# Side-chain edits in a minibinder against a flavodoxin-like protein

The target was a flavodoxin-like domain-containing protein from Pseudomonadota.

Target sequence: MASPKILVAYYSETGHTRAAAEGVAAALAADMMEIVADDFRWPGVLGFLQRGWRALRHQGAAIRPATRSPIDYDLLIIGSPVWVGHVSPPVRSYMESIRAWKGPIAFFVTFDGQGGRPTLADMAELAGRQPIARMSVSAKDRHDGDDHEKIANFVATIRASMDQPTA

Starting binder sequence: LTEEEGMLIFALITIYLFLERNEGRLSPELRRLYSEAKRLLRALAAGDRSVFGEVADLVAEFADVIERAGDEEVDEFRSFFGFD

Modelled complex:
């Protein structure tokens, strides 16, 4: 049977989320779409503090119009960095913008040391439903090389779900 | 508390935690800011809202010190938030 059409939508500040998105997309032959937020261009330390504050306050961000629509896909995978234990503001706004679409979803997050699980919970709450798969990749996972195994397991879970006829 | 005061408290706590995590290797400038951050946190905890101007000054000075120290120090602060 023809392979499912899969989209990986992600926001990345430092490239760690992009790297995870690239690994997932390569394994699933998925299209990639970067979520772009122009108002997050404040440089330096003060910019980091402002961005952290917005994440803590559960605020979104102005994002550029998406270049791909989930309606054209069988699965939407959404990737975000974890900012102060929350989903990044650009991803929050993206998820709000596609709330009417009810197809299958999966999530992944990248983080330093803490906040992975609470952020995945935030994303499920935003979507109003549970994902078919979820993954969190820490800085320790990247340092130890465990991120590759996590991506493989995430992909395997997605493939198993997409191969099973559901009611 | 106003939105601005909330942001300043958040910034102060974040700076304090960053400096505390790195206490063993602070430059003299950063050690002074660490001492000042502790004092300001105690003042705020005691209900002294007159110190917000000093908090703003500390936040600005911390940003300047880190950015003058170099890109590695800026990246270290950025990663403290878990910004990936």
């Amino acid at each position: 049977m023809a392979s499912p059409k899969i989209l990986v939508a992600y926001y990345s500040e430092t490239g760690h989320t992009r790297a995870a998105a690239e690994g997932v997309a390569a394994a699933l032959a998925a299209d990639m779409m970067e979520i772009v937020a122009d108002d997050f261009r404040w440089p330096g330390v003060l910019g980091f503090l402002q961005r952290g504050w917005r994440a803590l306050r559960h605020q979104g961000a102005a994002i550029r119009p998406a270049t791909r629509s989930p309606i054209d896909y069988d699965l939407l995978i959404i990737g975000s960095p974890v900012w102060v234990g929350h989903v990044s503001p650009p991803v929050r706004s993206y998820m709000e913008s596609i709330r009417a679409w009810k197809g299958p979803i999966a999530f992944f997050v990248t983080f330093d040391g803490q906040g992975g699980r609470p952020t995945l919970a935030d994303m499920a709450e935003l979507a109003g439903r549970q994902p078919i798969a979820r993954m969190s990749v820490s800085a320790k996972d990247r340092h130890d090389g465990d991120d590759h195994e996590k991506i493989a397991n995430f992909v395997a879970t997605i493939r198993a779900s997409m191969d099973q006829p559901t009611a | 508390l106003t939105e601005e005061e909330g942001m300043l408290i958040f910034a102060l706590i974040t700076i304090y935690l960053f400096l505390e995590r790195n206490e063993g290797r602070l430059s003299p400038e950063l050690r002074r800011l660490y001492s000042e951050a502790k004092r300001l946190l105690r003042a705020l905890a005691a209900g002294d809202r007159s110190v917000f101007g000093e908090v703003a000054d500390l936040v600005a000075e911390f940003a300047d010190v880190i950015e003058r120290a170099g890109d590695e120090e800026v990246d270290e602060f950025r990663s403290f938030f878990g910004f990936d």

All structures and binding effects described here were predicted by computation, and none was measured.

## Trial 1: Asp84Glu

The binder's C-terminal Asp84 hydrogen-bonded to target Thr14, His16 and Phe111 and formed a salt bridge with Arg142. Lengthening it to glutamate left predicted affinity essentially unchanged, so the starting design remained the template for further edits. Glu84 kept the salt bridge but came near the like charge of target Asp112, and its extra reach brought no apparent benefit.

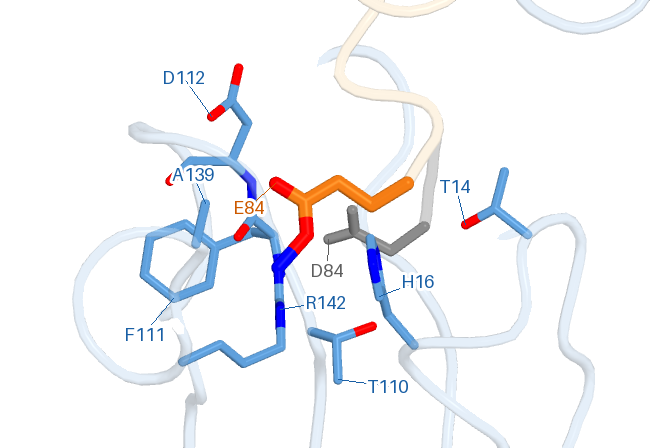
Asp84Glu near target His16, Asp112 and Arg142, with the old side chain gray, the new one orange and target residues blue. Only one of the repeated predictions is pictured each time, with dashes for its possible hydrogen bonds; some don't hold up in repeat predictions, and the text doesn't count them.

## Trial 2: Glu67Asp

Glu67, in the binder's third helix, lay against target Val45 and hydrogen-bonded to its backbone. With aspartate, predicted binding was stronger, and the edit entered the template. Asp67 preserved that bond and also touched target Gly44, while binder Asp84 gained hydrogen bonds to target Val82 and Thr110. The shorter side chain may have held the same backbone bond at a smaller cost in flexibility.

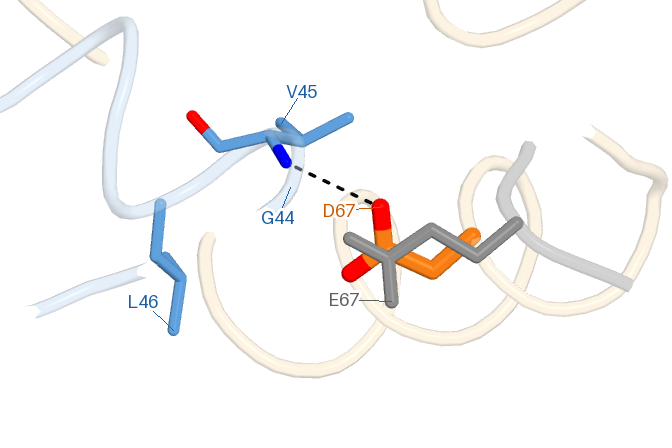
Glu67Asp beside target Gly44, Val45 and Leu46.

## Trial 3: Phe83Ile

In the binder's tail, Phe83 contacted target Glu13, Phe48, Arg51, Gly52 and Trp83. Isoleucine was favored by the calculation and carried forward. It retained only Phe48, Arg51 and Trp83, but binder Phe81 now reached target Leu49 and Gly52, and binder Arg78 paired with target Asp112. A smaller hydrophobic group probably let its neighbors settle against the surface.

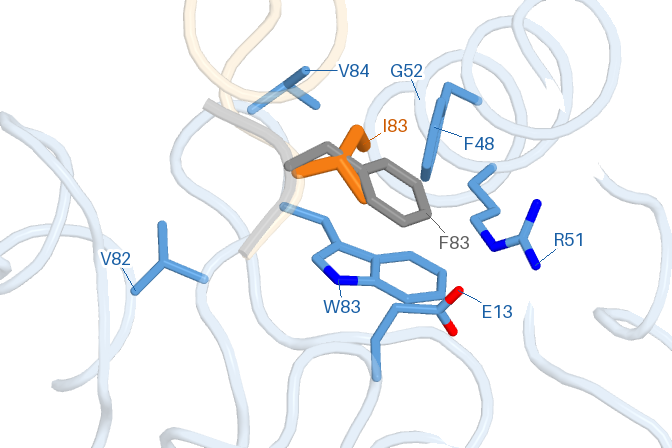
Phe83Ile among target Phe48, Arg51, Gly52 and Trp83.

## Trial 4: Ala11Ser and Val74Gln

Ala11, in the binder's first helix, touched target Leu49, and Val74, in the fourth, rested on target Gly44 and Phe48. Predicted affinity fell when both became polar, and the pair was discarded. Ser11 still met Leu49, whereas Gln74 scarcely reached the target. Lost hydrophobic contact with Phe48 was a plausible cause, although neither edit was tested alone.

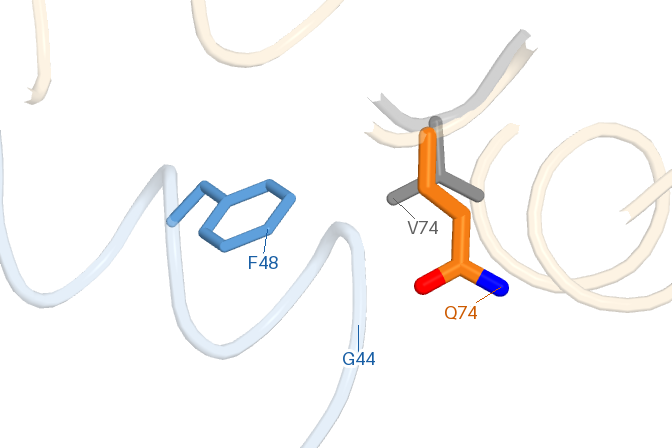
Val74Gln next to target Gly44 and Phe48.

## Trial 5: Met7Phe, Ala11Ser and Ser79Arg

In the binder's first helix, Met7 touched target Trp53 and Ala11 touched Leu49; in the fourth, Ser79 hydrogen-bonded to target Asp112. The triple variant was superior by the score and became the template. Phe7 spread across target Leu46, Leu49, Gln50 and Trp53, Ser11 stayed on Leu49, and Arg79 only grazed Asp112. The aromatic ring's broader coverage offered the likeliest explanation, though the edits shared one result.

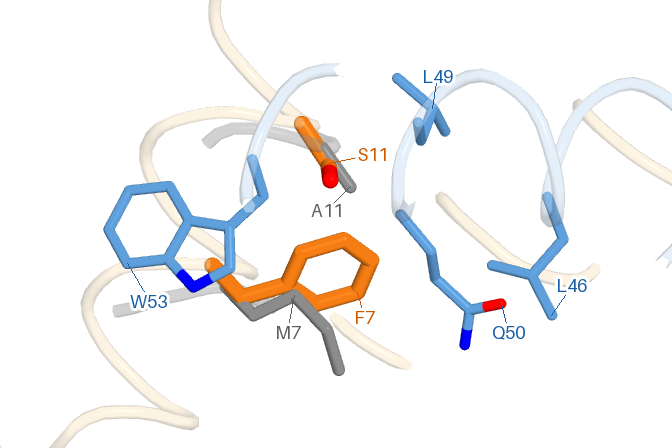
Met7Phe and Ala11Ser facing target Leu46, Leu49, Gln50 and Trp53.

## Trial 6: Asp84Asn

Binder Asp84 now hydrogen-bonded to target His16, Val82, Trp83 and Thr110, and paired with Arg142 while lying close to Asp112. The asparagine variant was expected to be a weaker binder and was set aside. Asn84 kept those hydrogen bonds and added one to Asp112, but lost the salt bridge. Attraction to Arg142 apparently mattered more than relief from the nearby negative charge.

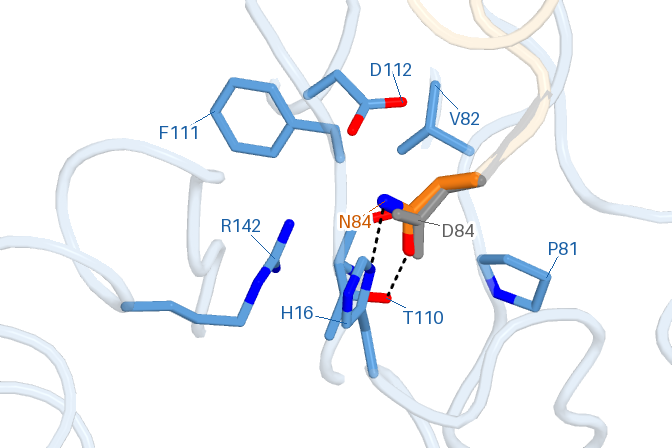
Asp84Asn amid target His16, Thr110, Asp112 and Arg142.

## Trial 7: Glu23Arg and Phe81Ala

Glu23, in a binder loop, had no persistent target contact, while Phe81, in the fourth helix, lay against target Phe48, Leu49, Gly52 and Val84. Predicted affinity rose, and both edits were retained. Arg23 also made no lasting contact, and Ala81 merely brushed Val84. Binder Phe10 regained target Leu49, and binder Asp84 no longer sat close to target Asp112. Removing the ring may have eased crowding, but the contacts did not clearly explain the gain, and the charge reversal could have contributed.

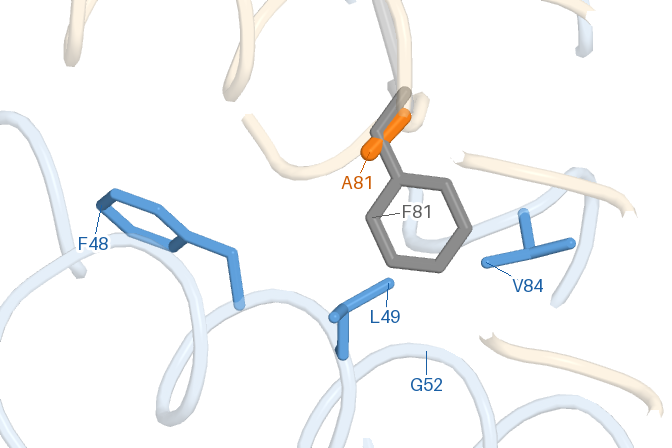
Phe81Ala opposite target Phe48, Leu49, Gly52 and Val84.

## Trial 8: Asp84Asn

Asparagine was tried again on the updated template, where binder Asp84 kept its hydrogen bonds and its salt bridge to target Arg142. Predicted binding was weaker, and aspartate stayed. Asn84 held only a backbone hydrogen bond to target Trp83 and contact with Phe111. Together with the tolerance of glutamate, this suggested that a negative side chain anchored the tail.

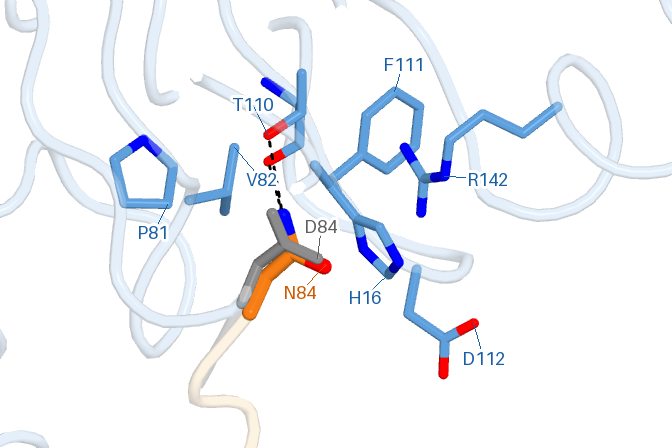
Asp84Asn with target His16, Thr110, Phe111 and Arg142.

## Trial 9: Thr14Tyr

The binder's Thr14, in its first helix, sat against target Leu49. Tyrosine was disfavored by the calculation and not adopted. Despite its size, it made only glancing contact with target Leu49 and Val84, so the ring probably could not occupy the space that suited threonine.

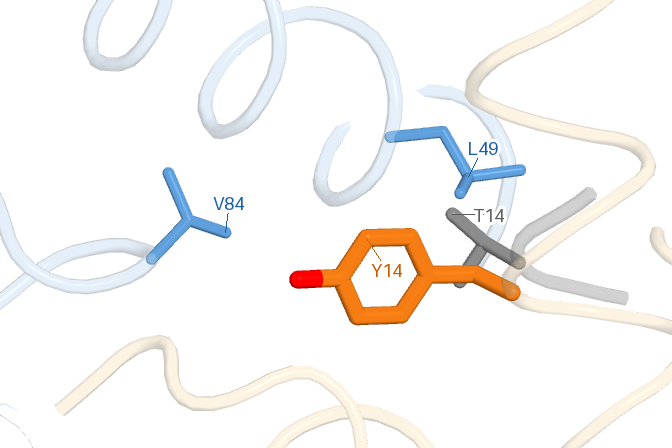
Binder Thr14Tyr near target Leu49 and Val84.

## Trial 10: Arg79Ser

Binder Arg79 had come to rest against target Asp112. Restoring serine made no appreciable difference to predicted binding, and the template kept arginine. Ser79 hydrogen-bonded to Asp112 and binder Arg78 formed a salt bridge with it, while binder Asp84 again lay near its like charge. These effects may have cancelled, and the result suggested that Arg79 had contributed little in trial 5.

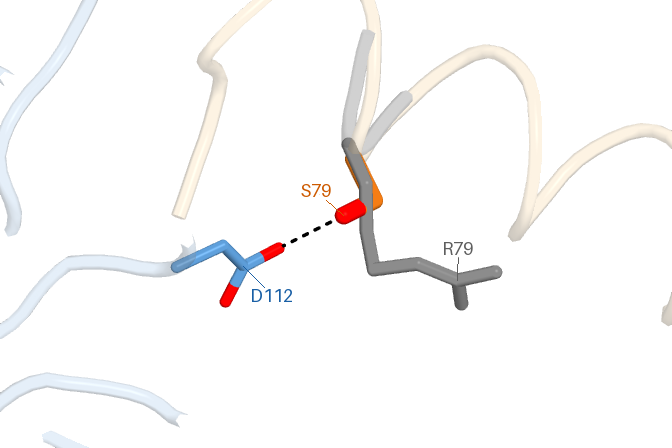
Arg79Ser beside target Asp112.

## Trial 11: Phe10Leu

Phe10, in the binder's first helix, spanned target Leu49, Gly52, Trp53 and Leu56. The leucine variant was inferior by the score and was dropped. Leu10 reached only Trp53 and Leu56. Hydrophobicity alone seemed insufficient: glycine leaves an opening on a helix surface, which a broad ring could probably cover better.

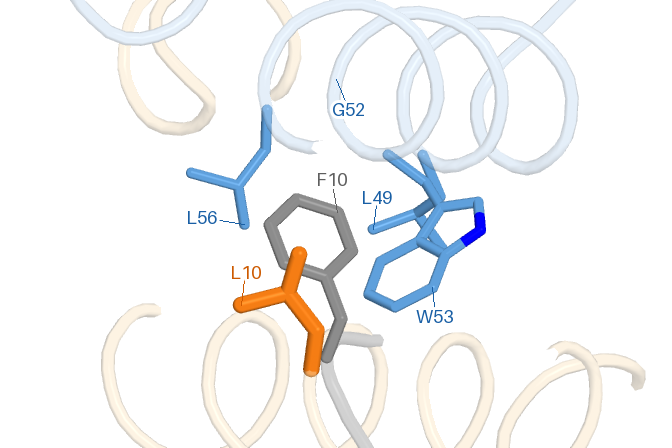
Phe10Leu against target Leu49, Gly52, Trp53 and Leu56.

## Trial 12: Gly6Ile and Gly82Ile

Gly6, in the binder's first helix, was marginally in contact with target Trp53, and Gly82, in the tail, shared a backbone hydrogen bond with target Val84. Predicted affinity fell sharply, leaving the template unchanged. Each isoleucine added contact with its partner, but binder Glu3 lost its hydrogen bonds to target Trp53 and Gln59. Ile6 may have displaced Glu3, or Ile82 may have strained a backbone suited to glycine.

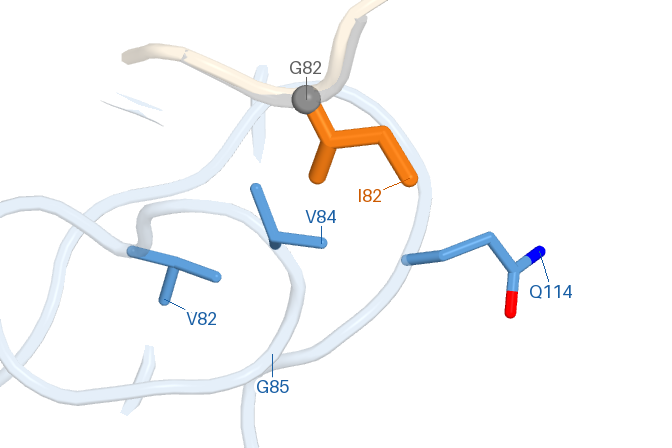
Gly82Ile near target Val82, Val84 and Gly85.

## Trial 13: Ile66Trp, Arg78Met and Asp84His

Ile66, in the binder's third helix, touched target Val45; Arg78, in the fourth, touched target Thr14 and Phe48; and Asp84 held the polar site at target Arg142. The combination was expected to be a much weaker binder and was rejected. Trp66 found no additional partner, Met78 exchanged Thr14 for target Glu13, and His84 lost the salt bridge and its predecessor's hydrogen bonds. That loss echoed the asparagine trials, though the other edits may have deepened the decline.

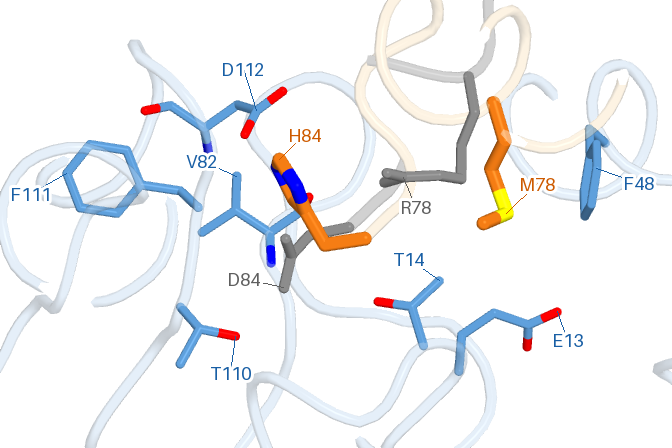
Asp84His and Arg78Met among target Glu13, Thr14, Phe48, Phe111 and Asp112.

## Trial 14: Phe7Met and Arg78His

Binder Phe7 covered target Leu49, Gln50 and Trp53, while binder Arg78 lay on target Thr14 and Phe48. Predicted binding was far weaker, and neither edit was kept. Met7 lost Leu49, His78 lost Thr14, and binder Ile83 came away from target Phe48 and Arg51. Both the first helix and the tail thus appeared to loosen, but the cost could not be assigned to either edit.

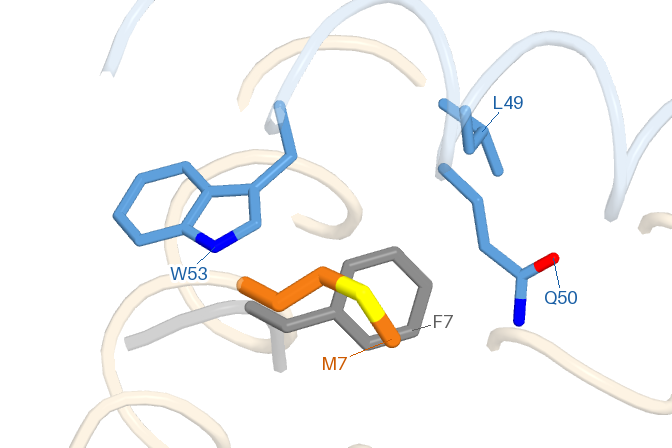
Phe7Met facing target Leu49, Gln50 and Trp53.

## Trial 15: Ile15Leu

Ile15, in the binder's first helix, only skimmed target Leu49. Leucine was about equal by the score, so isoleucine remained. Leu15 made fuller contact with Leu49, and binder Phe77 picked up target Phe48. These additions were perhaps too peripheral to matter.

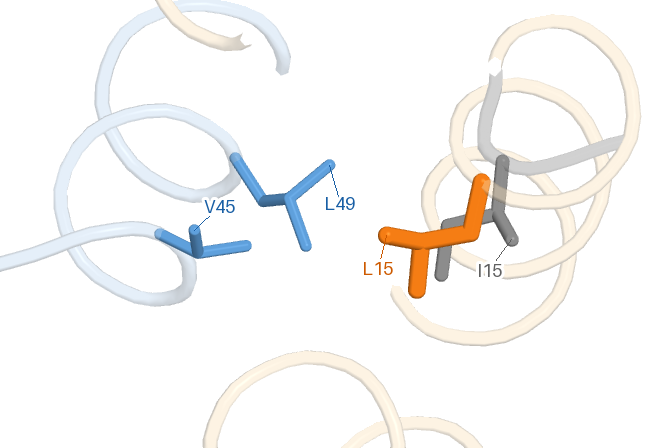
Ile15Leu near target Val45 and Leu49.

## Trial 16: Glu3Phe and Gly82Asp

Glu3, early in the binder's first helix, hydrogen-bonded to target Trp53 and Gln59 and formed a salt bridge with Arg57; binder Gly82 bonded to the backbone of target Val84. The calculation disfavored the pair, which was not retained. Phe3 touched the same partners without the polar bonds, while Asp82 added hydrogen bonds to the backbone of target Val84 and Gly85. Losing Glu3's interactions probably hurt, although replacing the flexible glycine may also have done so.

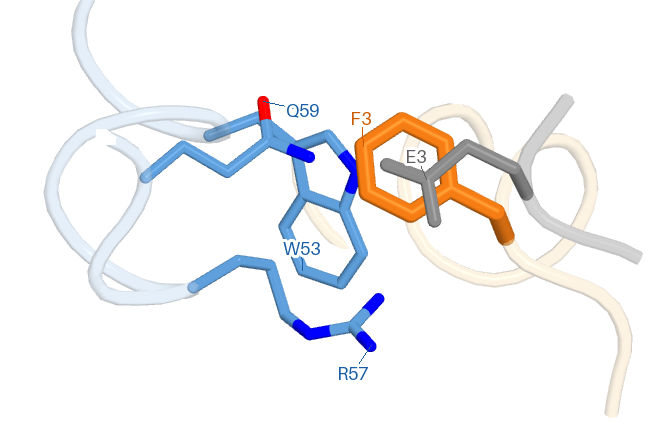
Glu3Phe beside target Trp53, Arg57 and Gln59.

## The resulting design

The best design overall came from trial 7 and carried Met7Phe, Ala11Ser, Glu23Arg, Glu67Asp, Ser79Arg, Phe81Ala and Phe83Ile. Its predicted binding was far stronger than that of the starting design, and its interface was modelled with confidence.

Final binder sequence: LTEEEGFLIFSLITIYLFLERNRGRLSPELRRLYSEAKRLLRALAAGDRSVFGEVADLVAEFADVIDRAGDEEVDEFRRFAGID

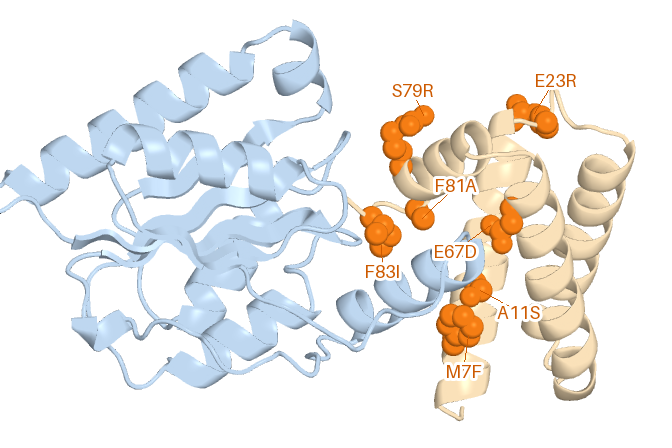
The final complex, with the target pale blue, the binder pale orange and side chains that differ from the start as orange spheres.

## What the predictions favored

The predictions favored hydrophobic coverage of the target helix from Val45 to Leu56. Phenylalanine suited binder position 10 and probably position 7, with compact residues at 11 and 14 against target Leu49. Binder Phe62, Ala63, Ile66 and Phe77 surrounded target Val45, while Val74, Arg78 and Ile83 met target Phe48. At position 83, isoleucine was preferred to an aromatic ring.

Acidic binder residues secured the edges: position 84 toward target Arg142, aspartate at 67 on the Val45 backbone and, less certainly, glutamate at 3 toward Arg57. Positions 15 and 79 tolerated the alternatives tried.

The clearest changes to avoid were neutralizing binder position 84, shrinking Phe10 to leucine and enlarging Thr14 to tyrosine. Replacing Gly6, Val74, Arg78 or Gly82 was also disfavored, but only in combination with other edits. Added contacts did not reliably raise predicted affinity, particularly when existing polar bonds were lost.